Biochemist: Let's take an antibody Fv against a TRCF domain-containing protein from Enterobacteriaceae. The sequence shown may be one domain of it.
Target sequence: PALIPEDYLPDVHARLILYKRIANAPDEEGLRELQVEMIDRFGLLPDPAKNLMRLTLLKLQAEKLGILKVDAGPQGGRIEFAADTQVDPLVG
Starting antibody, heavy then light chain: VH: QVQLVESGGNVVQPGRSLRLSCTASGFTISSYRMHWVRQAPDKGLEWVAIIYRNSGRKFYADSVKGRFTISRDNSKDTLYLQMNSLRAEDTAVYYCAKEKSPGSLSSSLGVWGQGTTVTVSS VL: DIQMTQSPSTLSASVGDRVTITCRASQSILNELAWYQQKPGKAPKLLIYKASSLESGVPSRFSGSGSGTEFTLTISGLQPDDFATYYCQQDFYRITFGQGTKVEIK

Computed backbone of the complex, before any changes:
Amino acid sequence: PALIPEDYLPDVHARLILYKRIANAPDEEGLRELQVEMIDRFGLLPDPAKNLMRLTLLKLQAEKLGILKVDAGPQGGRIEFAADTQVDPLVG
Amino acid sequence: QVQLVESGGNVVQPGRSLRLSCTASGFTISSYRMHWVRQAPDKGLEWVAIIYRNSGRKFYADSVKGRFTISRDNSKDTLYLQMNSLRAEDTAVYYCAKEKSPGSLSSSLGVWGQGTTVTVSS
Amino acid sequence: DIQMTQSPSTLSASVGDRVTITCRASQSILNELAWYQQKPGKAPKLLIYKASSLESGVPSRFSGSGSGTEFTLTISGLQPDDFATYYCQQDFYRITFGQGTKVEIK
């Protein structure tokens, strides 16, 4: 599971704000900054929250490579590229 | 070519203040998260502070929080550490350090200065 | 804070030996761990980042492994230049270094 557990942060409104902030993190540095803020305020991350950060990191890395959207299902996946793709074969 | 040089270390009495500087050459300081790390005599490494490149947000080790302030002047490619209310346990060699990669999740410290020595004693 | 515990604290070895240093995190830090080498009077030098990636210019006899809470630095075929103190470092939450492992000549 990839979520902010209720026993980590019981306040529903605060969880929704954090979900929005995580989803809207501008880059990897911004995601790390938010992670540090969460730990400072609410304590060390439980595993479901760590998984949420990992999925968000994957999304950011895909966007950096010009992958707009990754859809996955039982039959396979689909990848969309951004209209102004910055795909560089040397991106590390 | 890429270099960090710390300065401002001194011998001071407890309760006094000191400001350390770290001058960068061969790269633009604003492109990286920057850190201070210290090492007490015959002891291990202790991280002190970080300043984020885009937001300018700052984080500190609990041992220095409220007493030390990290800052930078991007026009001079210089990082600072303002150390107030100094204590004997702040005695250390202070290093500034540059992260390996700009904007990376990882804070691996790829370039270090040679350090500047702060001694706090009566 | 995330505590990083290294073992052993001191290790005696001969040139040519295979040396292993262990670092344990008090909670999972995924793969967010680096290894540094420090010689007396010198600044630390980055060896390994992201648990297993070798920094440019570092000899291939150095390798890192592990994830989660257990990490290992291995030196295969110890050389005279490798007698130094080694530190692990996590960056999952702020930064914490291990206490160091001194590798001494036997």
């Amino acid at each position: 599971p990839a979520l902010i557990p209720e026993d980590y942060l019981p306040d529903v409104h605060a969880r929704l704000i954090l979900y929005k902030r995580i989803a809207n993190a501008p880059d990897e540095e911004g995601l790390r900054e938010l992670q540090v803020e969460m730990i400072d305020r609410f304590g060390l991350l439980p595993d479901p929250a760590k998984n949420l950060m990992r999925l968000t990191l994957l999304k950011l890395q895909a966007e950096k490579l010009g992958i707009l959207k990754v859809d996955a299902g039982p039959q396979g996946g689909r990848i969309e590229f951004a209209a102004d793709t910055q795909v560089d074969p040397l991106v590390g | 070519q890429v270099q960090l040089v710390e300065s401002g270390g001194n011998v001071v009495q407890p309760g006094r203040s000191l400001r350390l500087s770290c001058t960068a050459s061969g790269f633009t300081i604003s492109s990286y998260r920057m850190h201070w790390v210290r090492q007490a005599p015959d002891k291990g490494l202790e991280w002190v502070a970080i300043i984020y490149r885009n937001s300018g947000r700052k984080f500190y080790a609990d041992s220095v929080k409220g007493r030390f302030t990290i800052s930078r002047d991007n026009s001079k490619d210089t990082l600072y550490l303002q150390m107030n209310s100094l204590r004997a346990e702040d005695t250390a060699v202070y290093y500034c350090a540059k992260e390996k990669s700009p904007g990376s999740l990882s804070s691996s410290l790829g370039v270090w200065g040679q350090g500047t020595t702060v001694t706090v004693s009566s | 804070d995330i505590q990083m515990t290294q073992s052993p604290s001191t290790l005696s070895a001969s040139v040519g030996d295979r040396v292993t240093i262990t670092c344990r995190a008090s909670q999972s830090i995924l793969n967010e761990l680096a290894w540094y080498q420090q010689k007396p009077g010198k600044a630390p030098k980055l060896l390994i980042y992201k648990a297993s990636s070798l920094e440019s210019g570092v000899p291939s006899r150095f390798s890192g492994s592990g994830s989660g809470t257990e990490f290992t630095l291995t030196i295969s075929g110890l050389q005279p230049d490798d007698f130094a103190t080694y530190y692990c470092q996590q960056d999952f939450y702020r930064i914490t270094f291990g206490q160091g492992t001194k590798v001494e000549i036997k």
How does this design sit on the target?

Structural biologist: Across a mostly helical surface, with residues numbered sequentially along each chain. Nothing here is measured: a structure prediction model supplies the poses, and each replacement's effect is inferred from how that model scores the interface. In the starting pose, heavy Arg33, Tyr52, Arg53, Asn54, Ser55 and Arg57 gather around the target's acidic Glu29 and Glu33. Heavy Leu105 reaches the target's Glu28, Arg32 and Leu57. The light chain covers the other side, with Phe92 on the target's Gln35 and Lys50, and Tyr93 on its Val36, Ile39 and Asp40. This design is the first baseline.

Biochemist: Start in CDR-H3. What's the binding verdict on heavy L105Q?

Structural biologist: Unfavorable: much weaker predicted binding, so the baseline stays. Leu105 touches the target's Glu28, Arg32 and Leu57, and its backbone hydrogen-bonds to the first two. The model gives no reliable placement for Gln105, so its contacts can't be read. A polar side chain probably suits the spot beside the target's Leu57 poorly.

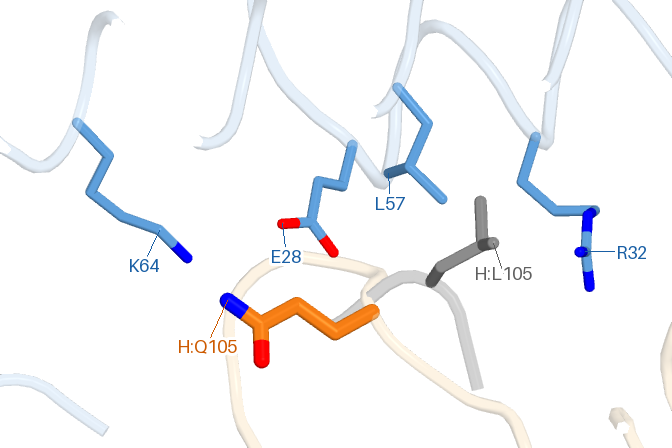
Heavy L105Q laid onto the earlier design's pose, with Leu105 in gray, Gln105 in orange and the target's Glu28, Arg32, Leu57 and Lys64 in blue. Each close-up shows one of several predicted models, with close polar atoms joined by dashes; the description keeps to bonds found in a majority of the models.

Biochemist: Now CDR-L3. How does binding shift, if at all, with light F92T?

Structural biologist: It shifts sharply downward in the prediction, and Phe92 stays. Phe92 lies against the target's Gln35 and Lys50, with a backbone hydrogen bond to Gln35. No trustworthy pose emerges for Thr92. In this background, the smaller side chain probably gives up useful contact area.

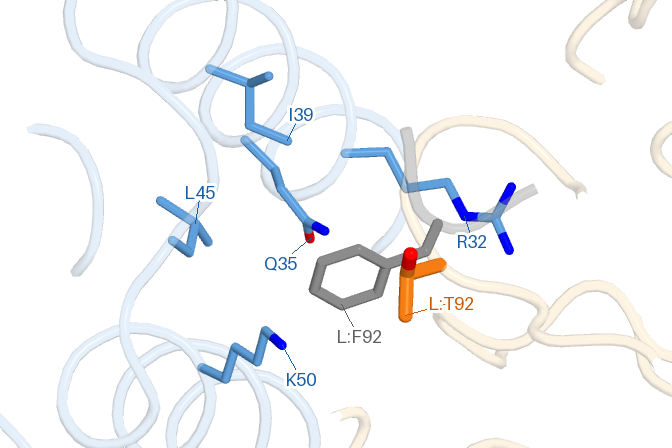
Light F92T, with the target's Arg32, Gln35, Ile39, Leu45 and Lys50.

Biochemist: Next door, which direction does the predicted affinity move with light Y93D?

Structural biologist: Downward, plainly, and the baseline is unchanged. Tyr93 rests on the target's Val36, Ile39 and Asp40 and hydrogen-bonds to that aspartate. The variant's interface is too uncertain to describe, but Asp93 would put a negative charge near the target's own Asp40, a likely source of repulsion.

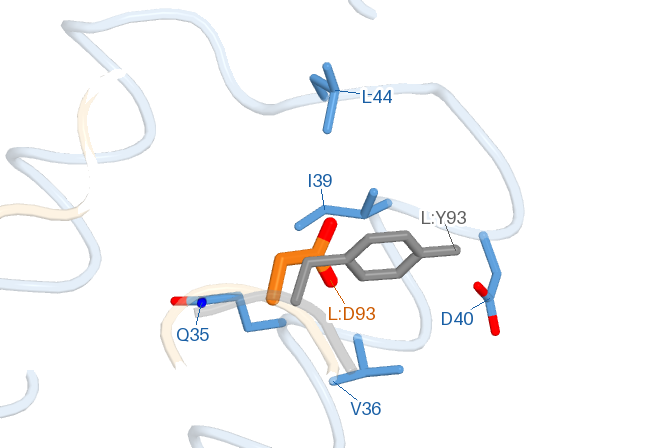
Light Y93D laid onto the earlier design's pose, with the target's Gln35, Val36, Ile39, Asp40 and Leu44.

Biochemist: The next candidate combines heavy Y52D in CDR-H2, heavy G103Y in CDR-H3 and light E32D in CDR-L1. Does the set tend to improve or spoil binding?

Structural biologist: It tends to spoil it, by a large predicted margin, and none of the three is kept. Heavy Tyr52 sits against the target's Glu29 and Glu33, heavy Gly103 only grazes its Glu28 and Glu29, and light Glu32 forms a salt bridge with its Arg32. The new pose isn't dependable. Asp52 beside two target glutamates looks unfavorable on charge, but the three effects can't be separated.

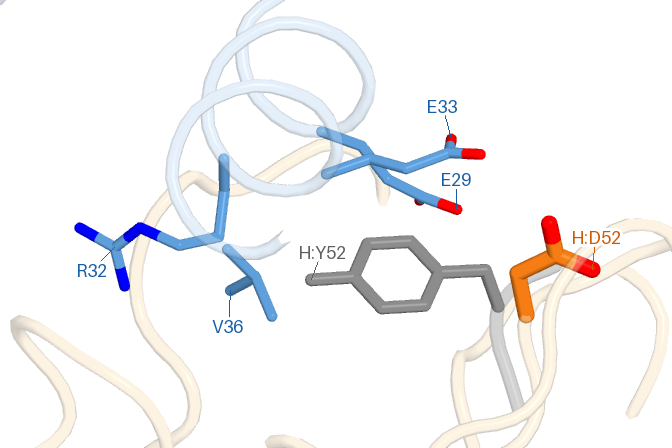
Heavy Y52D laid onto the earlier design's pose, with the target's Glu29, Arg32, Glu33 and Val36.

Biochemist: Back to heavy 105. What's the verdict on L105W?

Structural biologist: Favorable: stronger predicted binding, so Trp105 joins the baseline. It keeps Leu105's backbone hydrogen bonds to the target's Glu28 and Arg32 and its contacts with Glu28, Arg32 and Leu57, then adds Leu31 and Gln35. The larger aromatic surface is the likely benefit.

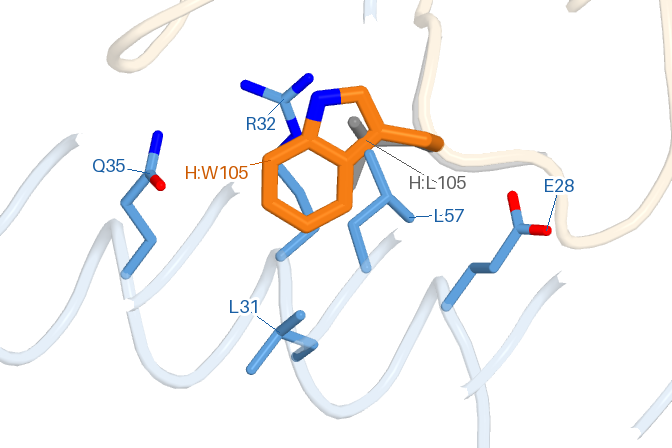
Heavy L105W, with the target's Glu28, Leu31, Arg32, Gln35 and Leu57.

Biochemist: With Trp105 in place, how does binding shift when heavy F59L in CDR-H2 is paired with light F92T?

Structural biologist: It shifts upward in the prediction, and both replacements are carried forward. Heavy Phe59 touches the target's Glu33 and Val36; Leu59 keeps only Val36. Light Thr92 retains a backbone hydrogen bond to the target's Gln35 but loses Phe92's contacts with Gln35 and Lys50. Elsewhere, heavy Arg33 gains a salt bridge with the target's Glu29, while salt bridges from heavy Arg57, light Glu32 and light Arg94 disappear. The contacts don't clearly explain the gain. F92T failed alone in the starting design, but that background also had Leu105, so F59L can't claim the credit.

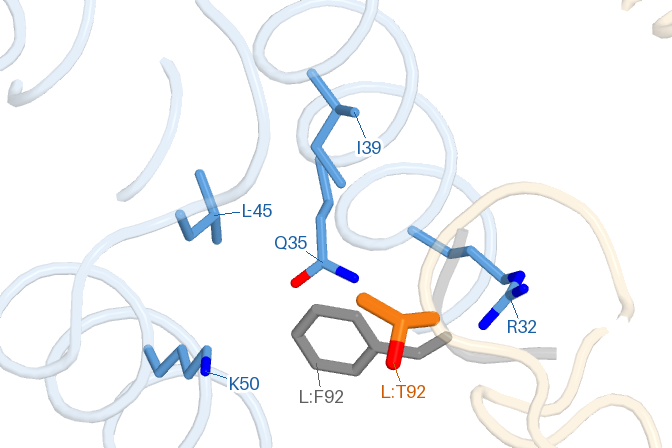
Light F92T, with the target's Arg32, Gln35, Ile39, Leu45 and Lys50.

Biochemist: Which way does affinity move if heavy 105 goes back, as W105L?

Structural biologist: Well downward, by prediction, so Trp105 stays. In this baseline it touches the target's Glu28, Leu31, Arg32, Gln35, Met53 and Leu57. Leu105 yields no reliable pose here, though the starting design carried it. The smaller side chain probably covers too little surface in this background.

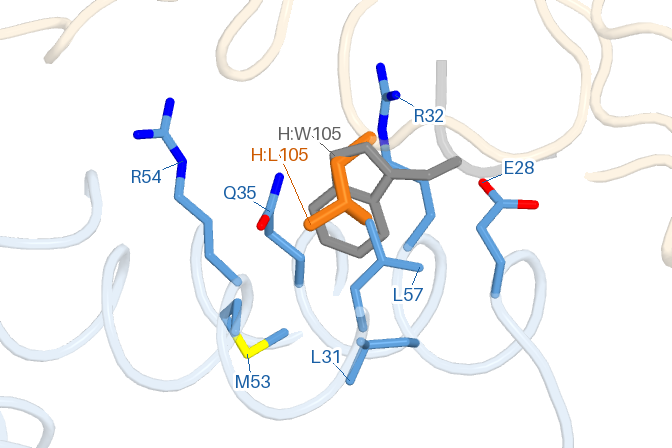
Heavy W105L, with the target's Glu28, Leu31, Arg32, Gln35, Met53, Arg54 and Leu57.

Biochemist: In CDR-H1, does heavy R33Y tend to improve or spoil binding?

Structural biologist: It tends to improve it, according to the model, and Tyr33 enters the baseline. Arg33 has a salt bridge with the target's Glu29 but also lies near its positively charged Arg32. Tyr33 instead hydrogen-bonds to the target's Glu28 and rests against Glu28 and Arg32. Heavy Arg53 also switches its salt bridge from Glu29 to Glu28. Relief from the like charge may help.

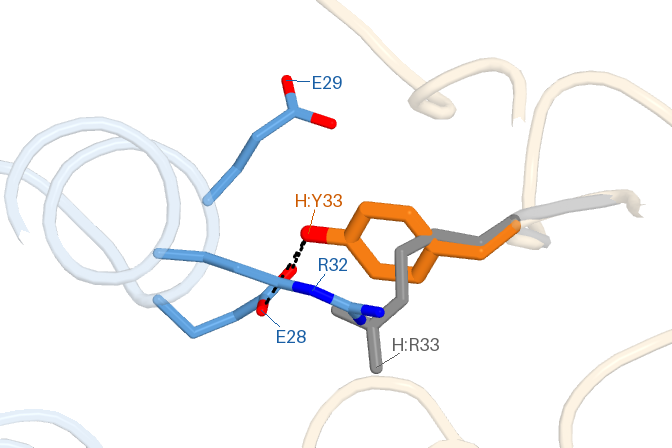
Heavy R33Y, with the old binder laid onto the new pose and the target's Glu28, Glu29 and Arg32 shown.

Biochemist: What's the binding verdict on heavy Y52R?

Structural biologist: Unfavorable: far weaker predicted binding, and Tyr52 remains. It lies against the target's Glu29, Arg32 and Glu33. Arg52 might be expected to attract the two glutamates, yet the model finds no dependable pose. Losing the aromatic ring is the probable cost.

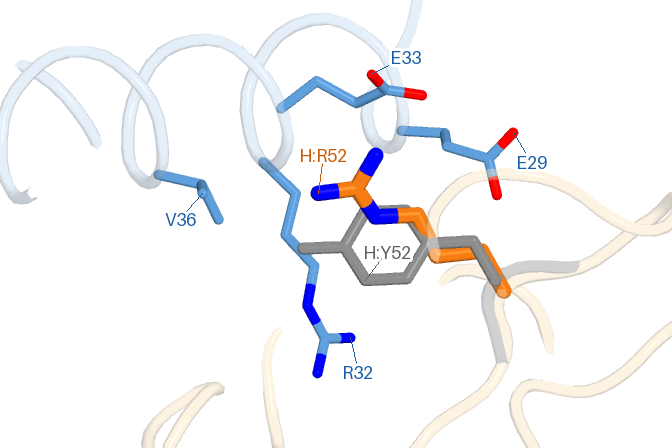
Heavy Y52R laid onto the earlier design's pose, with the target's Glu29, Arg32, Glu33 and Val36.

Biochemist: And does binding shift with heavy P102H in CDR-H3?

Structural biologist: It hardly shifts in the prediction, so Pro102 stays. Pro102 only brushes the target's Glu28, and His102 only brushes its Lys64. Heavy Trp105 gains hydrogen bonds to Glu28 and contact with Met53, while heavy Arg57 loses its salt bridge with Glu33. A side chain with so little contact probably has little direct influence.

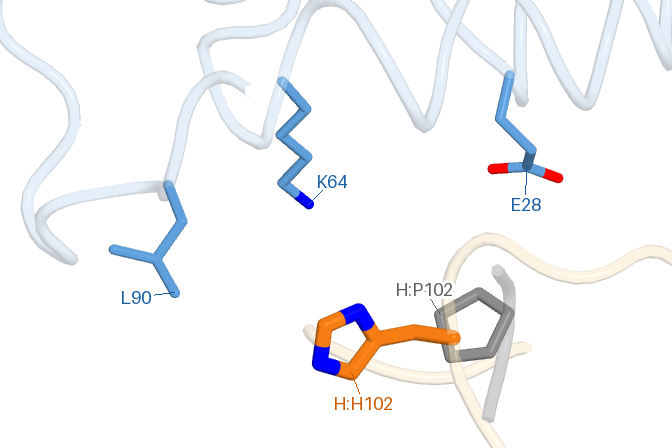
Heavy P102H, with the target's Glu28, Lys64 and Leu90.

Biochemist: Return to heavy 52. Which direction does affinity move with Y52S?

Structural biologist: Downward again, with a large predicted loss, so the baseline keeps Tyr52. Ser52 has only slight contact with the target's Glu29 and Glu33, and the whole pose shifts. Heavy Tyr33 moves from the target's Glu28 to Glu29, and heavy Arg53 loses its salt bridge with Glu28. Serine is probably too small to replace the tyrosine ring.

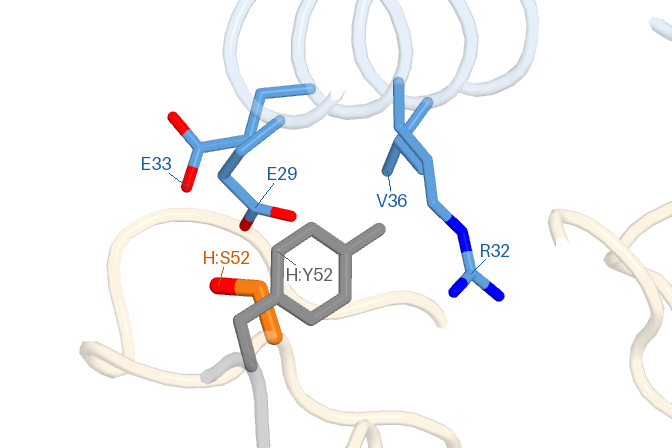
Heavy Y52S, with the target's Glu29, Arg32, Glu33 and Val36.

Biochemist: Does light T92D improve or spoil binding?

Structural biologist: Seemingly neither; predicted binding is about the same, and Thr92 stays. Asp92 gains contact and a salt bridge with the target's Lys50, as opposite charges allow. But Thr92's backbone hydrogen bond to Gln35 goes, heavy Arg57 loses its salt bridge with Glu33, and heavy Trp105 leaves Leu31 and Arg32 while reaching Arg54. The gains and losses may cancel.

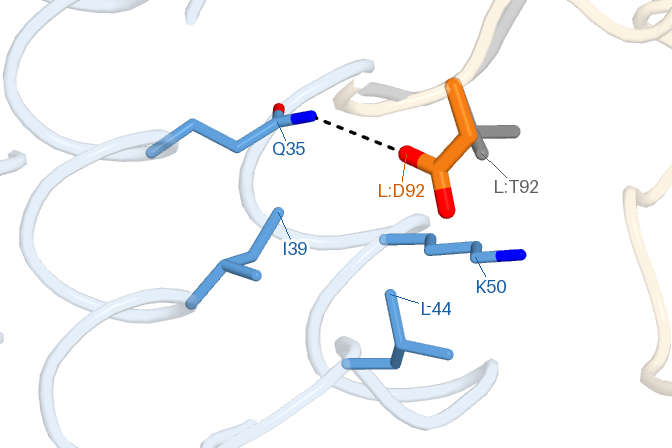
Light T92D, with the target's Gln35, Ile39, Leu44 and Lys50.

Biochemist: What's the verdict on heavy Y33F, which removes only a hydroxyl?

Structural biologist: Unfavorable: much weaker predicted binding, so Tyr33 is retained. Phe33 still lies against the target's Arg32 and now its Glu29, but the hydrogen bond to Glu28 is gone. Heavy Arg53's backbone hydrogen bond to Glu29 and heavy Arg57's salt bridge with Glu33 vanish too. The missing hydroxyl is a likely contributor.

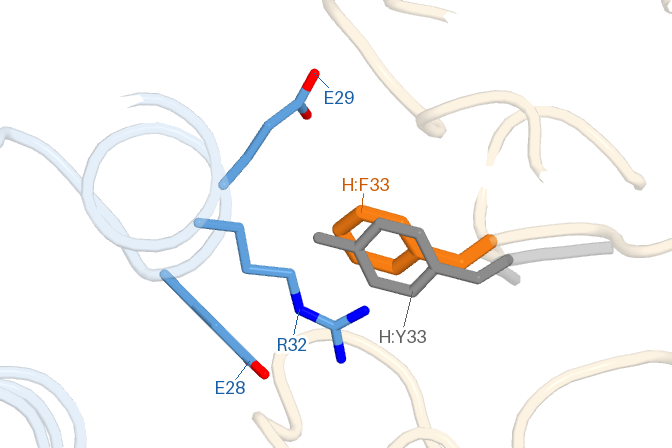
Heavy Y33F, with the target's Glu28, Glu29 and Arg32.

Biochemist: The next candidate joins heavy Y32N in CDR-H1, heavy W105L in CDR-H3 and light Q27I in CDR-L1. How does binding shift?

Structural biologist: It shifts upward in the prediction, and all three become part of the baseline. Heavy residue 32 makes no lasting target contact before or after. Trp105 touches the target's Leu31, Arg32 and Leu57; Leu105 touches Met53 and Leu57. Light Ile27 keeps contact with the target's Leu44 but loses Gln27's hydrogen bond to the backbone of Leu45. Heavy Tyr33 now also engages Glu29, and heavy Ser104 gains a backbone hydrogen bond to Arg32. Ile27 beside Leu44 is a sensible hydrophobic match, but no single replacement can be credited. W105L failed alone in an earlier baseline, which still had Arg33.

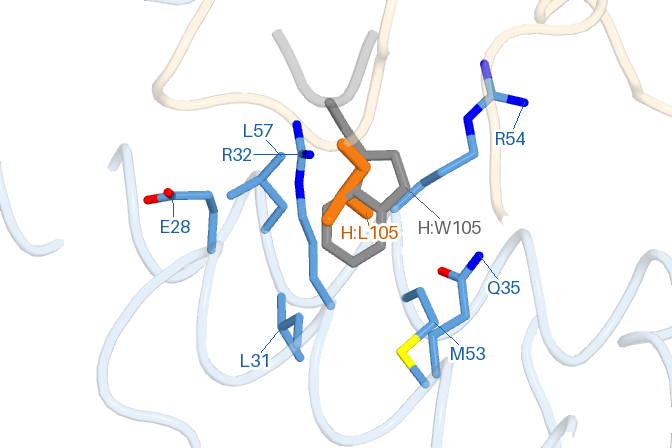
Heavy W105L, with the target's Glu28, Leu31, Arg32, Gln35, Met53, Arg54 and Leu57.

Biochemist: Which direction does affinity move with heavy Y33R?

Structural biologist: Sharply downward, the model predicts, and Tyr33 stays. Arg33 forms a salt bridge with the target's Glu29 but gives up Tyr33's hydrogen bonds to Glu28 and Glu29. It also sits close to the target's Arg32, where like charge probably hurts.

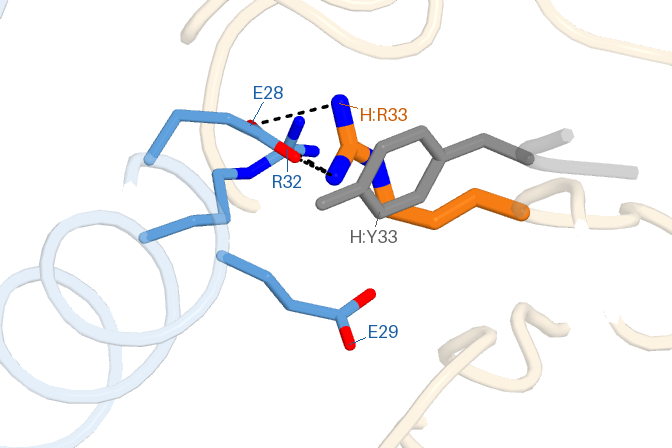
Heavy Y33R, with the target's Glu28, Glu29 and Arg32.

Biochemist: Does heavy I50M in CDR-H2, together with heavy S104N in CDR-H3, improve or spoil binding?

Structural biologist: The pair tends to spoil it, a plain predicted loss, and neither is kept. Residue 50 makes only marginal contact with the target's Arg32 as isoleucine or methionine. Ser104's backbone hydrogen bond to Arg32 disappears, as does the one from heavy Ser106. Heavy Leu105 picks up contacts with Glu28 and Arg32. Losing the backbone bonds may matter, but the two replacements aren't isolated.

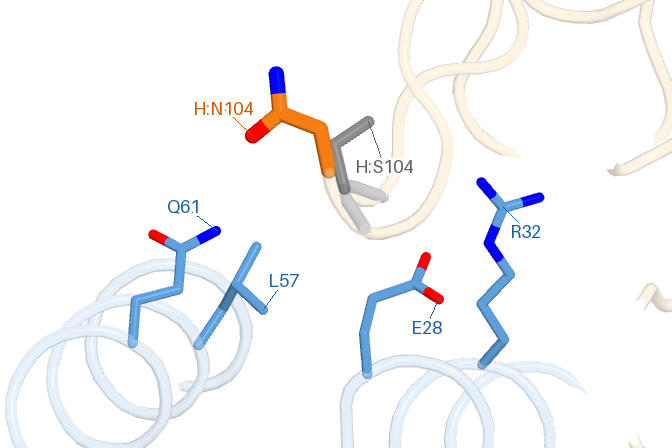
Heavy S104N, with the target's Glu28, Arg32, Leu57 and Gln61.

Biochemist: So which design finishes best?

Structural biologist: The baseline carrying heavy Y32N, R33Y and F59L with light Q27I and F92T. Heavy 105 is leucine again, as at the start. Its binding is predicted to be far stronger than the starting design's, with a confidently modelled interface.
Final antibody, heavy then light chain: VH: QVQLVESGGNVVQPGRSLRLSCTASGFTISSNYMHWVRQAPDKGLEWVAIIYRNSGRKLYADSVKGRFTISRDNSKDTLYLQMNSLRAEDTAVYYCAKEKSPGSLSSSLGVWGQGTTVTVSS VL: DIQMTQSPSTLSASVGDRVTITCRASISILNELAWYQQKPGKAPKLLIYKASSLESGVPSRFSGSGSGTEFTLTISGLQPDDFATYYCQQDTYRITFGQGTKVEIK

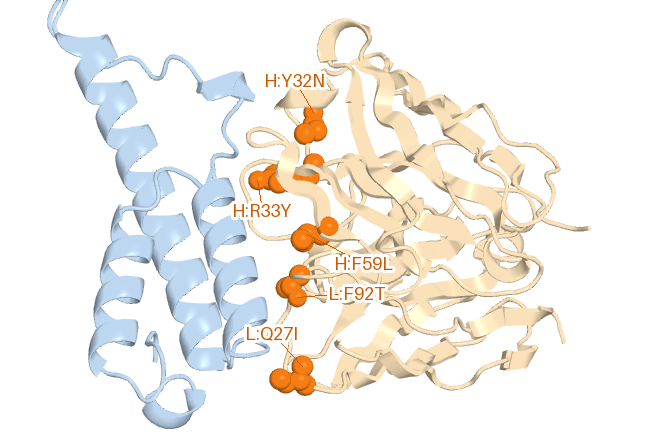
The whole final complex, with the target in pale blue, the binder in pale orange and the side chains that differ from the start as orange spheres.

Biochemist: What does this target want from a binder?

Structural biologist: The predictions favor tyrosine at heavy 33, combining an aromatic ring with a hydroxyl near the target's Glu28, Glu29 and Arg32; phenylalanine and arginine both fare much worse. They also favor tyrosine at heavy 52. Serine and arginine fail there, as does aspartate, though only within a triple change. Around the same acidic patch, heavy Arg53 and Arg57 supply positive charge and heavy Asn54 and Ser55 supply hydrogen bonds, roles read from the pose rather than tested.

Heavy 105 wants a hydrophobic side chain near the target's Leu57. Glutamine does badly, while the choice between leucine and tryptophan depends on the rest of the design. Preserving the backbone hydrogen bonds from heavy 104 and 106 to the target's Arg32 seems prudent, though that evidence comes from a paired change.

On the light chain, Tyr93 suits the target's Val36, Ile39 and Asp40, and aspartate there is best avoided. Position 92 depends on context: threonine fails in the starting design but is accepted later, where aspartate does equally well. Isoleucine at 27 fits beside the target's Leu44, though its own contribution is unproven. Above all, avoid assuming that a salt bridge guarantees a gain: heavy Arg33 makes one with Glu29 and still loses to tyrosine.